Biochemist: The target is a zinc/iron-chelating domain-containing protein: MIDYKELPFLVNKNQSAWIRFFKKNKKKIENADVFIHDLHHAIVAKTDCLSCGNCCRSLGPRITNKDIERIAKSLRMKGADFISKYLVIDEDNDFIFKSMPCPFLGADNFCAIYDVRPKACSEYPHTDRKKFYQLYMLSVKNASTCPIVYEVLEGINKAV

The starting minibinder is: GGRIPTPYRLWKRNRKRIREHFPDFAELDARIEASDGDDDLIDEMLDYWDEFLETMDLDEFLNQ

Folding the sequences together gives this model.
């Protein structure tokens, strides 16, 4: 498994080729969801997120009102107390955690609230979404943080 | 640190420019805001996103 500390270097090296491939092969990629999703699942199955933890240390999720309700209930807290303890409002008027690393990331890289984690965390890294071609460039941004995304993009670019 | 790049955040950071490029987006934009980023509405926004992205400098997008 790729060391997440190498991702910024690897992405910087490969980014231009990934973008050129997308522009040349857009119609093929538009019809490739089954292949890309199979690739996603194969990579996820061999990936040890407990040994990684990079997104939980470096990237903050948006916390929705539904996230607040669900998480606070699981922690046996009032929603207002959860907001006061853990959240701030960012420049986009969205709730985010007060600081990173995530307050729920344990020393073992395990998420203490995994079963009720924020929607943004559960959907990340989006490499299993329908119409993946719409998110290809989003994935180029994510590849510097997530080894799964990096390997999915490499797999797509090697399939031609 | 940064923020998780998500489909919602694509909309949130670019909604004004998408409205400027696509006059019919204004209704969908208002519905996304009113629903606090409903998944189905964000999926509809992504149909505009693909065409909108062609109008954007890729370095600008990658540094968002």
């Amino acid at each position: 498994m790729i060391d997440y500390k190498e991702l910024p270097f690897l992405v910087n090296k490969n980014q231009s080729a990934w973008i050129r491939f997308f522009k040349k092969n857009k119609k093929k990629i538009e019809n490739a969801d089954v292949f890309i999703h199979d690739l996603h699942h194969a990579i996820v199955a061999k990936t040890d997120c407990l040994s990684c933890g990079n997104c939980c240390r470096s990237l903050g999720p948006r916390i929705t009102n539904k996230d607040i309700e669900r998480i606070a209930k699981s922690l046996r807290m009032k929603g207002a107390d959860f907001i006061s303890k853990y959240l701030v409002i960012d420049e986009d008027n969205d709730f985010i955690f007060k600081s990173m690393p995530c307050p729920f990331l344990g020393a073992d890289n395990f998420c203490a609230i995994y079963d009720v984690r924020p929607k943004a965390c559960s959907e990340y890294p989006h490499t299993d979404r329908k119409k993946f071609y719409q998110l290809y460039m989003l994935s180029v941004k994510n590849a510097s943080t997530c080894p799964i995304v990096y390997e999915v993009l490499e797999g797509i670019n090697k399939a031609v | 640190g940064g923020r998780i790049p998500t489909p919602y955040r694509l909309w949130k950071r670019n909604r004004k420019r998408i409205r400027e490029h696509f006059p019919d987006f204004a209704e969908l934009d208002a519905r996304i805001e009113a629903s606090d980023g409903d998944d189905d509405l964000i999926d509809e926004m992504l149909d505009y996103w693909d065409e909108f992205l062609e109008t954007m400098d890729l370095d600008e997008f990658l540094n968002q």

Structural biologist: All the structures and binding effects here are predicted by computation rather than measured.

Biochemist: What do D50E and Q64D do?

Structural biologist: Binder Asp50, in helix 3, touches target Lys26 and Tyr133, while terminal Gln64 grazes target Lys141. Predicted binding is stronger, making this the running best. Glu50 keeps those partners and hydrogen-bonds to target Gln134, though it nears negatively charged Glu30. Asp64 may complement Lys141's charge, but neither change is tested alone.

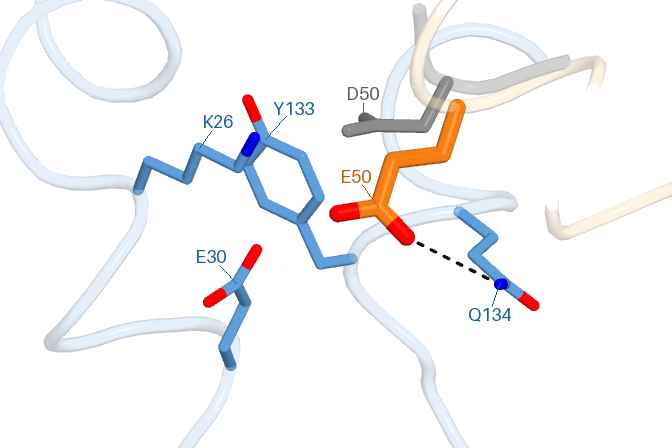
D50E beside target Lys26, Glu30, Tyr133 and Gln134, with the old side chain gray, the new orange and target residues blue. Dashes in these pictures mark polar contacts in a single prediction; some don't hold up in repeat predictions, and the text doesn't count them.

Biochemist: What about I4M?

Structural biologist: Ile4, in the binder's opening loop, nestles among target Leu59, Gly60, Pro61, Ala120 and Tyr124. Predicted affinity increases, and the change is kept. Methionine retains most of that packing and the backbone hydrogen bond to Gly60. Its flexible, unbranched chain probably fits this hydrophobic pocket better.

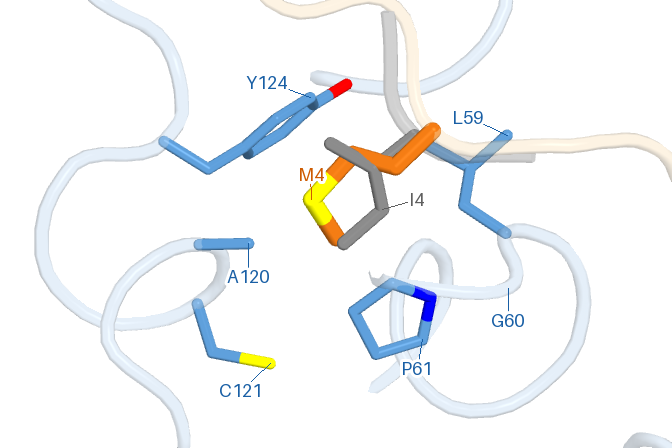
I4M among target Leu59, Pro61, Ala120 and Tyr124.

Biochemist: And N14Y, E50D and D59R?

Structural biologist: Binder Asn14 has no steady partner, Glu50 touches target Tyr133 and Gln134, and Asp59 brushes target Ile19. Predicted binding is stronger, so all three carry forward. Asp50 restores the salt bridge to target Lys26, which Glu50 lacks by this stage, and Arg59 hydrogen-bonds to target Ser16. Either could help; Tyr14 stays off the interface.

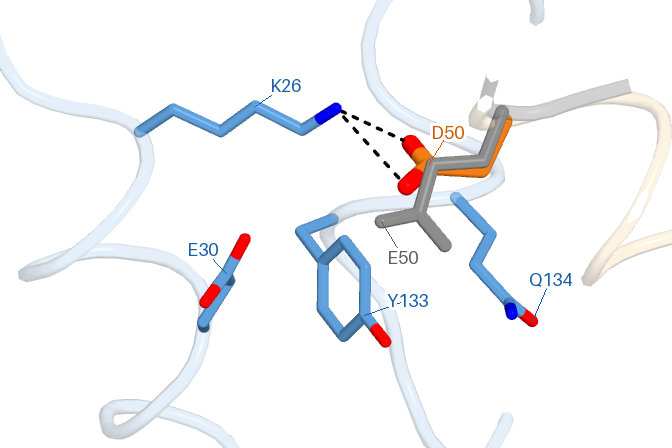
E50D beside target Lys26, Glu30, Tyr133 and Gln134.

Biochemist: How do P7S, D36T and L53Y fare?

Structural biologist: Binder Pro7 rests on target His126, Leu135 and Leu138, Asp36 pairs with target Arg62, and Leu53 meets target Met137. Predicted affinity decreases sharply. The variant cannot be placed reliably, so lost packing and charge pairing are only possible explanations.

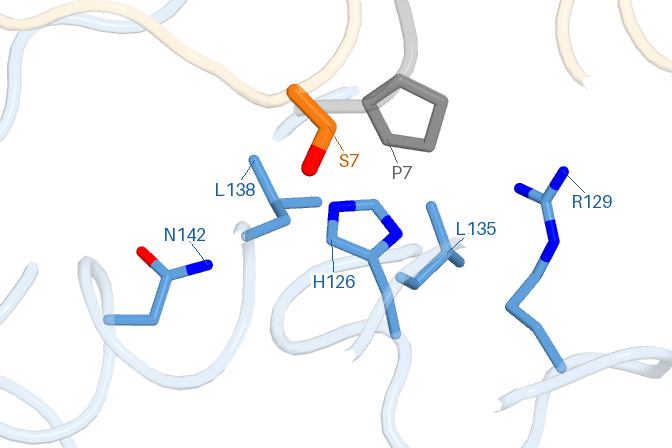
P7S overlaid on the earlier pose, near target His126, Leu135 and Leu138.

Biochemist: What happens with M4R and L46I?

Structural biologist: Binder Met4 fills its pocket, and Leu46, in helix 3, lies against target Gln134 and Leu135. Predicted binding is far weaker, with no trustworthy arrangement of the complex. Burying arginine's charge is plausibly costly, though isoleucine's branching could also disturb the helix.

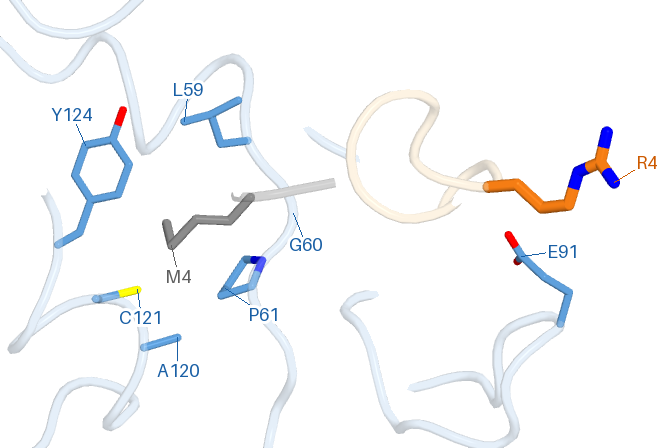
M4R overlaid on the earlier pose, near target Leu59, Pro61 and Tyr124.

Biochemist: And P7H, Y8W and F61A?

Structural biologist: Binder Pro7 adjoins target His126, Tyr8 touches target Arg62 and Asp94, and Phe61 covers target Met137, Leu138 and Lys141. Predicted affinity decreases. Trp8 retains its partners, but His7 shifts to target Arg129 and Ala61 loses contact, suggesting that lost hydrophobic packing matters.

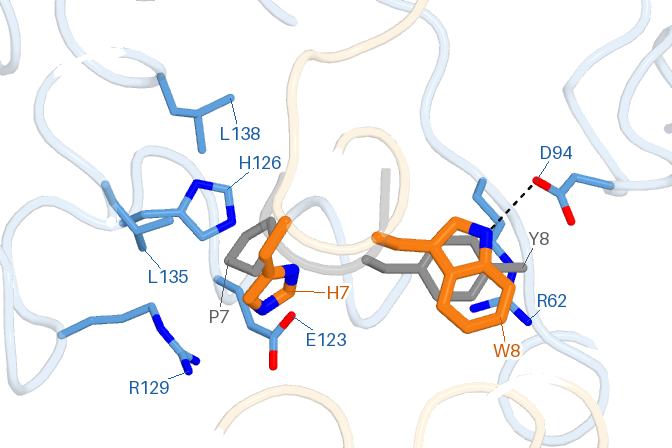
P7H and Y8W near target Arg62, Asp94, His126 and Arg129.

Biochemist: What follows from P5W, L53W and F61T?

Structural biologist: Binder Pro5 sits against target Leu59, Leu138, Lys141 and Asn142, while Leu53 and Phe61 share target Met137. The result is weaker predicted binding. Trp53 additionally reaches target Phe22 and Lys23, but Trp5 and Thr61 leave Leu138, and binder Met4 loses its backbone bond. These losses seem to outweigh the gains.

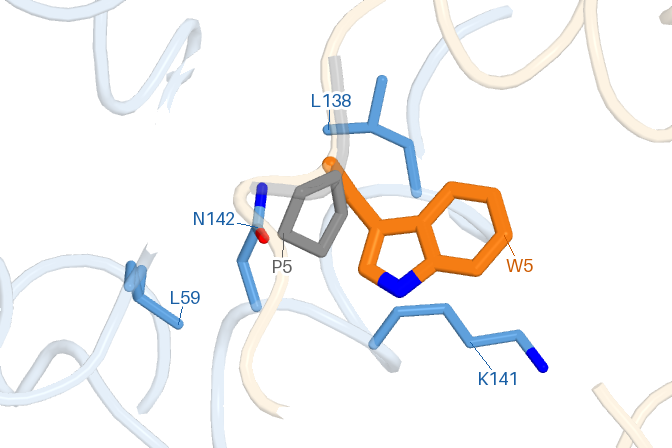
P5W beside target Leu59, Leu138, Lys141 and Asn142.

Biochemist: What about G2P and F52Y?

Structural biologist: Binder Gly2 forms backbone hydrogen bonds with target Ser58 and Gly60; binder Phe52 has no lasting contact. Predicted affinity is about the same, so the running best stands. Pro2, lacking an amide hydrogen, keeps only the Gly60 bond, and Tyr52 finds no partner. The Ser58 bond appears dispensable.

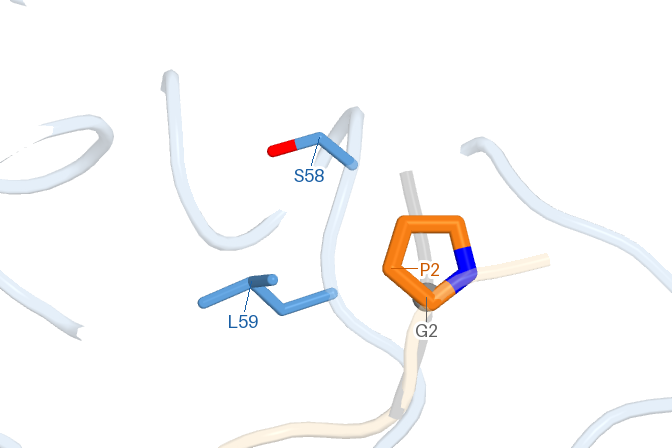
G2P beside target Ser58 and Leu59.

Biochemist: And L46W?

Structural biologist: Binder Leu46 leans on target Gln134 and Leu135. Predicted binding becomes much weaker. Tryptophan touches the same residues, but binder Pro7 loses target Leu135, and Asp47 its salt bridge to target Lys131. The large ring probably pushes neighboring parts of the interface apart.

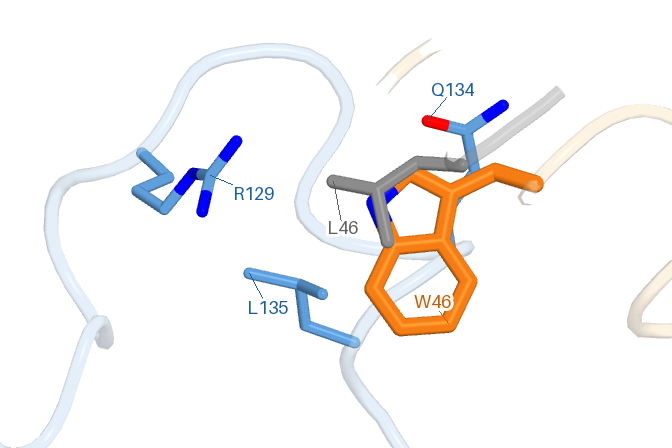
L46W beside target Arg129, Gln134 and Leu135.

Biochemist: What does D64S do?

Structural biologist: Binder Asp64 hydrogen-bonds through its backbone to target Lys141. Predicted affinity holds roughly steady, and Asp64 stays. Serine makes the same bond, which presumably needs no particular side chain.

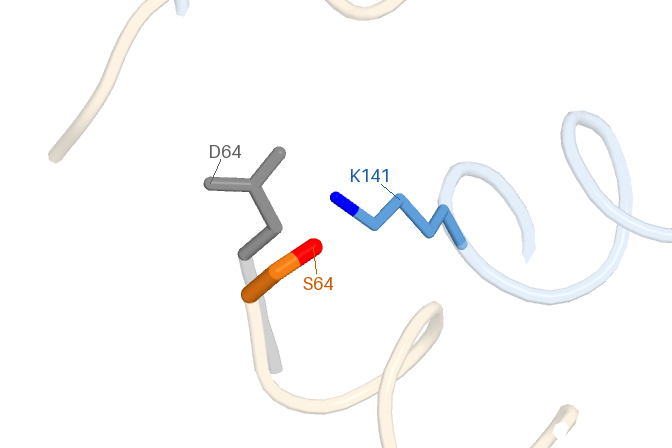
D64S beside target Lys141.

Biochemist: How about R3Y, K12R and R59Q?

Structural biologist: Binder Arg3 contacts target Asp90 and Ile96, Lys12 engages target Asp92 and Asp94, and Arg59 reaches target Ser16. Predicted binding is similar, so none is kept. Tyr3 trades a salt bridge for hydrogen bonds to target Asp90 and Glu91, perhaps compensating. Arg12 preserves its contacts, while Gln59 releases Ser16.

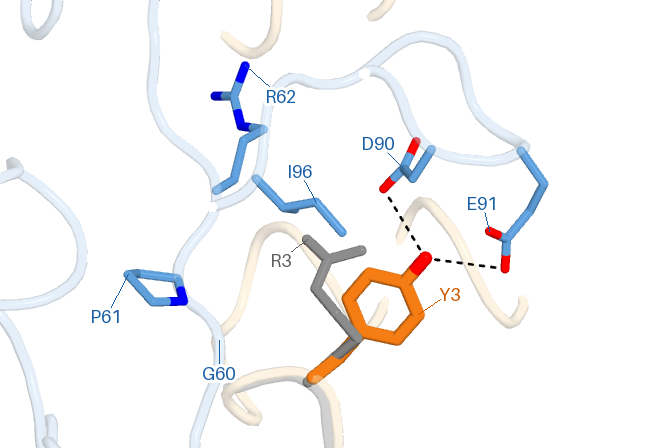
R3Y near target Asp90, Glu91 and Ile96.

Biochemist: And G2I, Y8T and D64Q?

Structural biologist: Binder Gly2 and Asp64 bond through their backbones, while Tyr8, in helix 1, lies against target Arg62 and hydrogen-bonds to Asp94. Predicted affinity decreases greatly. Ile2 keeps its bonds, but Thr8 loses Asp94 and Gln64 only skims target Lys141. Threonine may be too short, though its effect is not isolated.

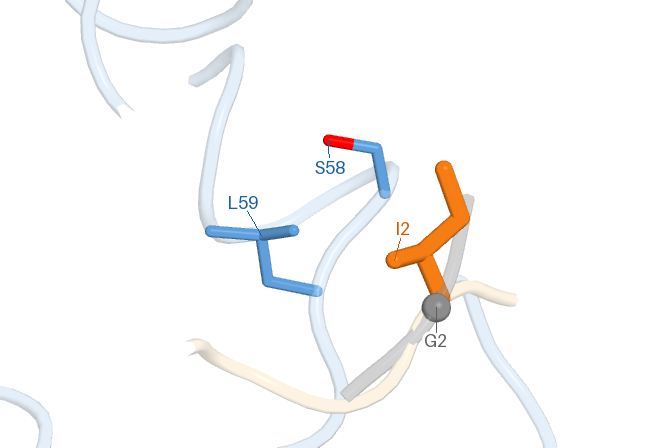
G2I beside target Ser58 and Leu59.

Biochemist: What comes of R9S, L10I and F22L?

Structural biologist: In the binder, Arg9 pairs with target Asp92, Leu10 touches target Leu138, and Phe22 is off the interface. Predicted binding hardly moves, leaving the running best in place. Ile10 retains the hydrophobic contact, while Ser9 gives up a salt bridge that apparently adds little.

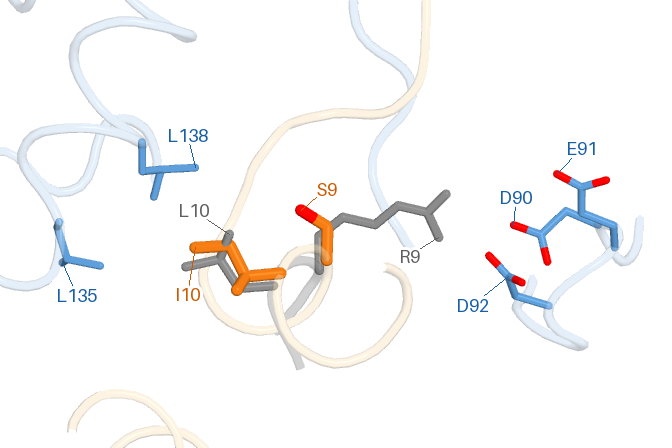
L10I and R9S near target Asp92, Leu135 and Leu138.

Biochemist: What about P5M, T6L and D47A?

Structural biologist: Binder Pro5 spans target Leu59 and Leu138, Thr6 grazes target His126, and Asp47 pairs with target Lys131. Here predicted binding is weaker. Leu6 gains packing against target Ala120 and His126, but Met5 leaves both leucines and Ala47 cannot form the salt bridge. Either loss could be responsible.

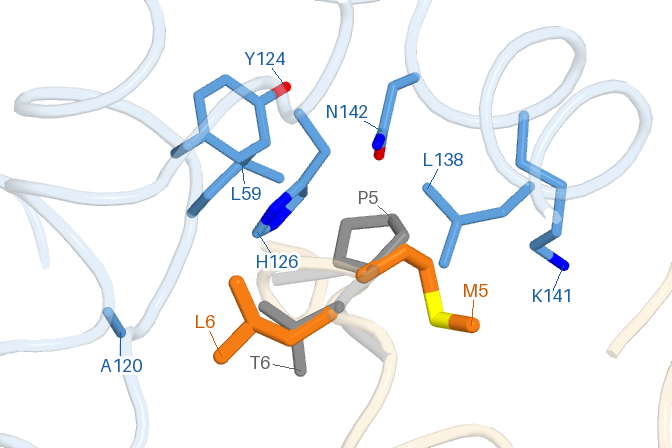
P5M and T6L near target Leu59, Ala120, His126 and Leu138.

Biochemist: And R3Q with T6P?

Structural biologist: Binder Arg3 forms a salt bridge with target Asp90, while Thr6 lightly touches target His126 and Leu138. Predicted affinity decreases steeply. Gln3 moves to target Leu59, and binder Gly2 and Met4 lose their backbone bonds to the target. Proline may bend the loop out of register, or arginine's departure may free it.

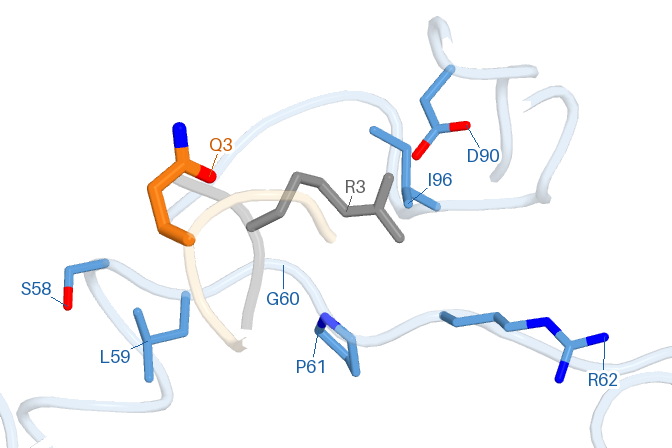
R3Q near target Leu59, Gly60, Asp90 and Ile96.

Biochemist: What does G1A do?

Structural biologist: Binder Gly1 just brushes target Ser58. Predicted binding is essentially unchanged, so glycine remains. Alanine touches target Met100, but a small contact at a chain end probably offers little.

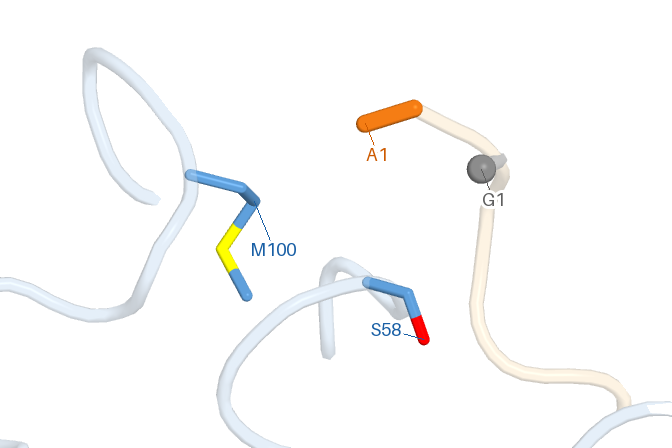
G1A beside target Ser58 and Met100.

Biochemist: How do R9S, H21E and A30R fare?

Structural biologist: Of these binder residues, only Arg9 steadily contacts the target, at Asp92. Predicted affinity stays level, and none is adopted. The new side chains find no partners. The lost salt bridge may be redundant, since binder Lys12 and Arg13 also engage Asp92.

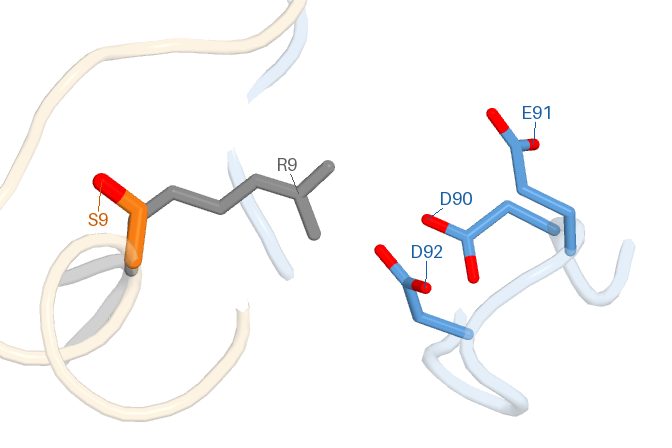
R9S near target Asp90, Glu91 and Asp92.

Biochemist: And K12R alone?

Structural biologist: Binder Lys12 bonds to the backbone of target Asp92 and pairs with Asp94. Predicted binding is comparable, so lysine stays. Arginine reproduces these contacts, suggesting that either long, positive side chain suits this acidic patch.

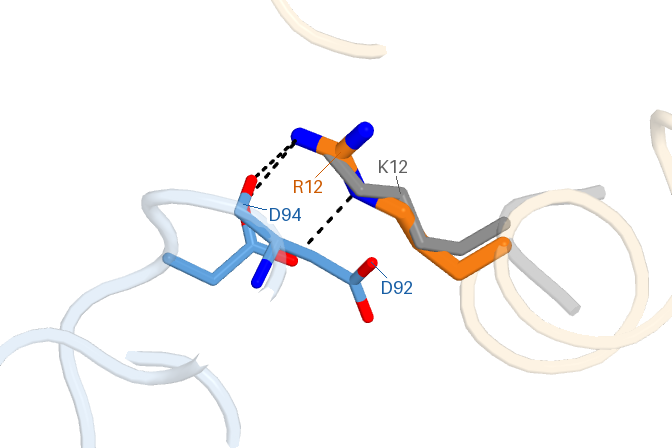
K12R beside target Asp92 and Asp94.

Biochemist: Which design is best overall?

Structural biologist: The third variant, carrying I4M, N14Y, D59R and Q64D, with position 50 back to aspartate. Its predicted binding is far stronger than the starting design's, and its sequence is: GGRMPTPYRLWKRYRKRIREHFPDFAELDARIEASDGDDDLIDEMLDYWDEFLETMDLREFLND

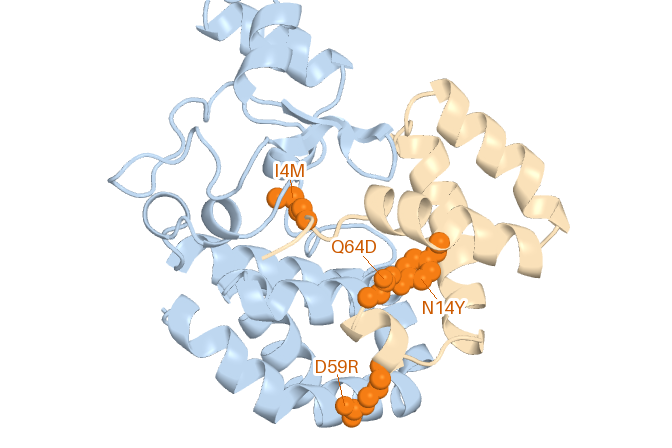
The final complex, target pale blue and binder pale orange, with side chains that differ from the start as orange spheres.

Biochemist: What does this target want from a binder?

Structural biologist: The predictions favor an opening loop whose backbone pairs with target Gly60, with a flexible hydrophobic residue at binder position 4. Methionine there is the only gain traced to a single change. They also favor a medium-sized hydrophobic residue at 46, where tryptophan alone is very costly.

Combined changes suggest, less firmly, keeping the binder's compact Pro5 and Pro7, a hydrogen-bonding aromatic at 8, and Phe61 against target Met137 and Leu138. In the favored model, positive binder residues at 3 and 12 face the target's acidic stretch from Asp90 to Asp94, while binder aspartates at 36, 47 and 50 meet target Arg62, Lys131 and Lys26. Binder positions 1, 2, 9 and 64 tolerate some variation.

Besides bulk at 46, the predictions caution against charge at 4, proline at 6, and small side chains at 8 or 61, although each of these appears only alongside other changes.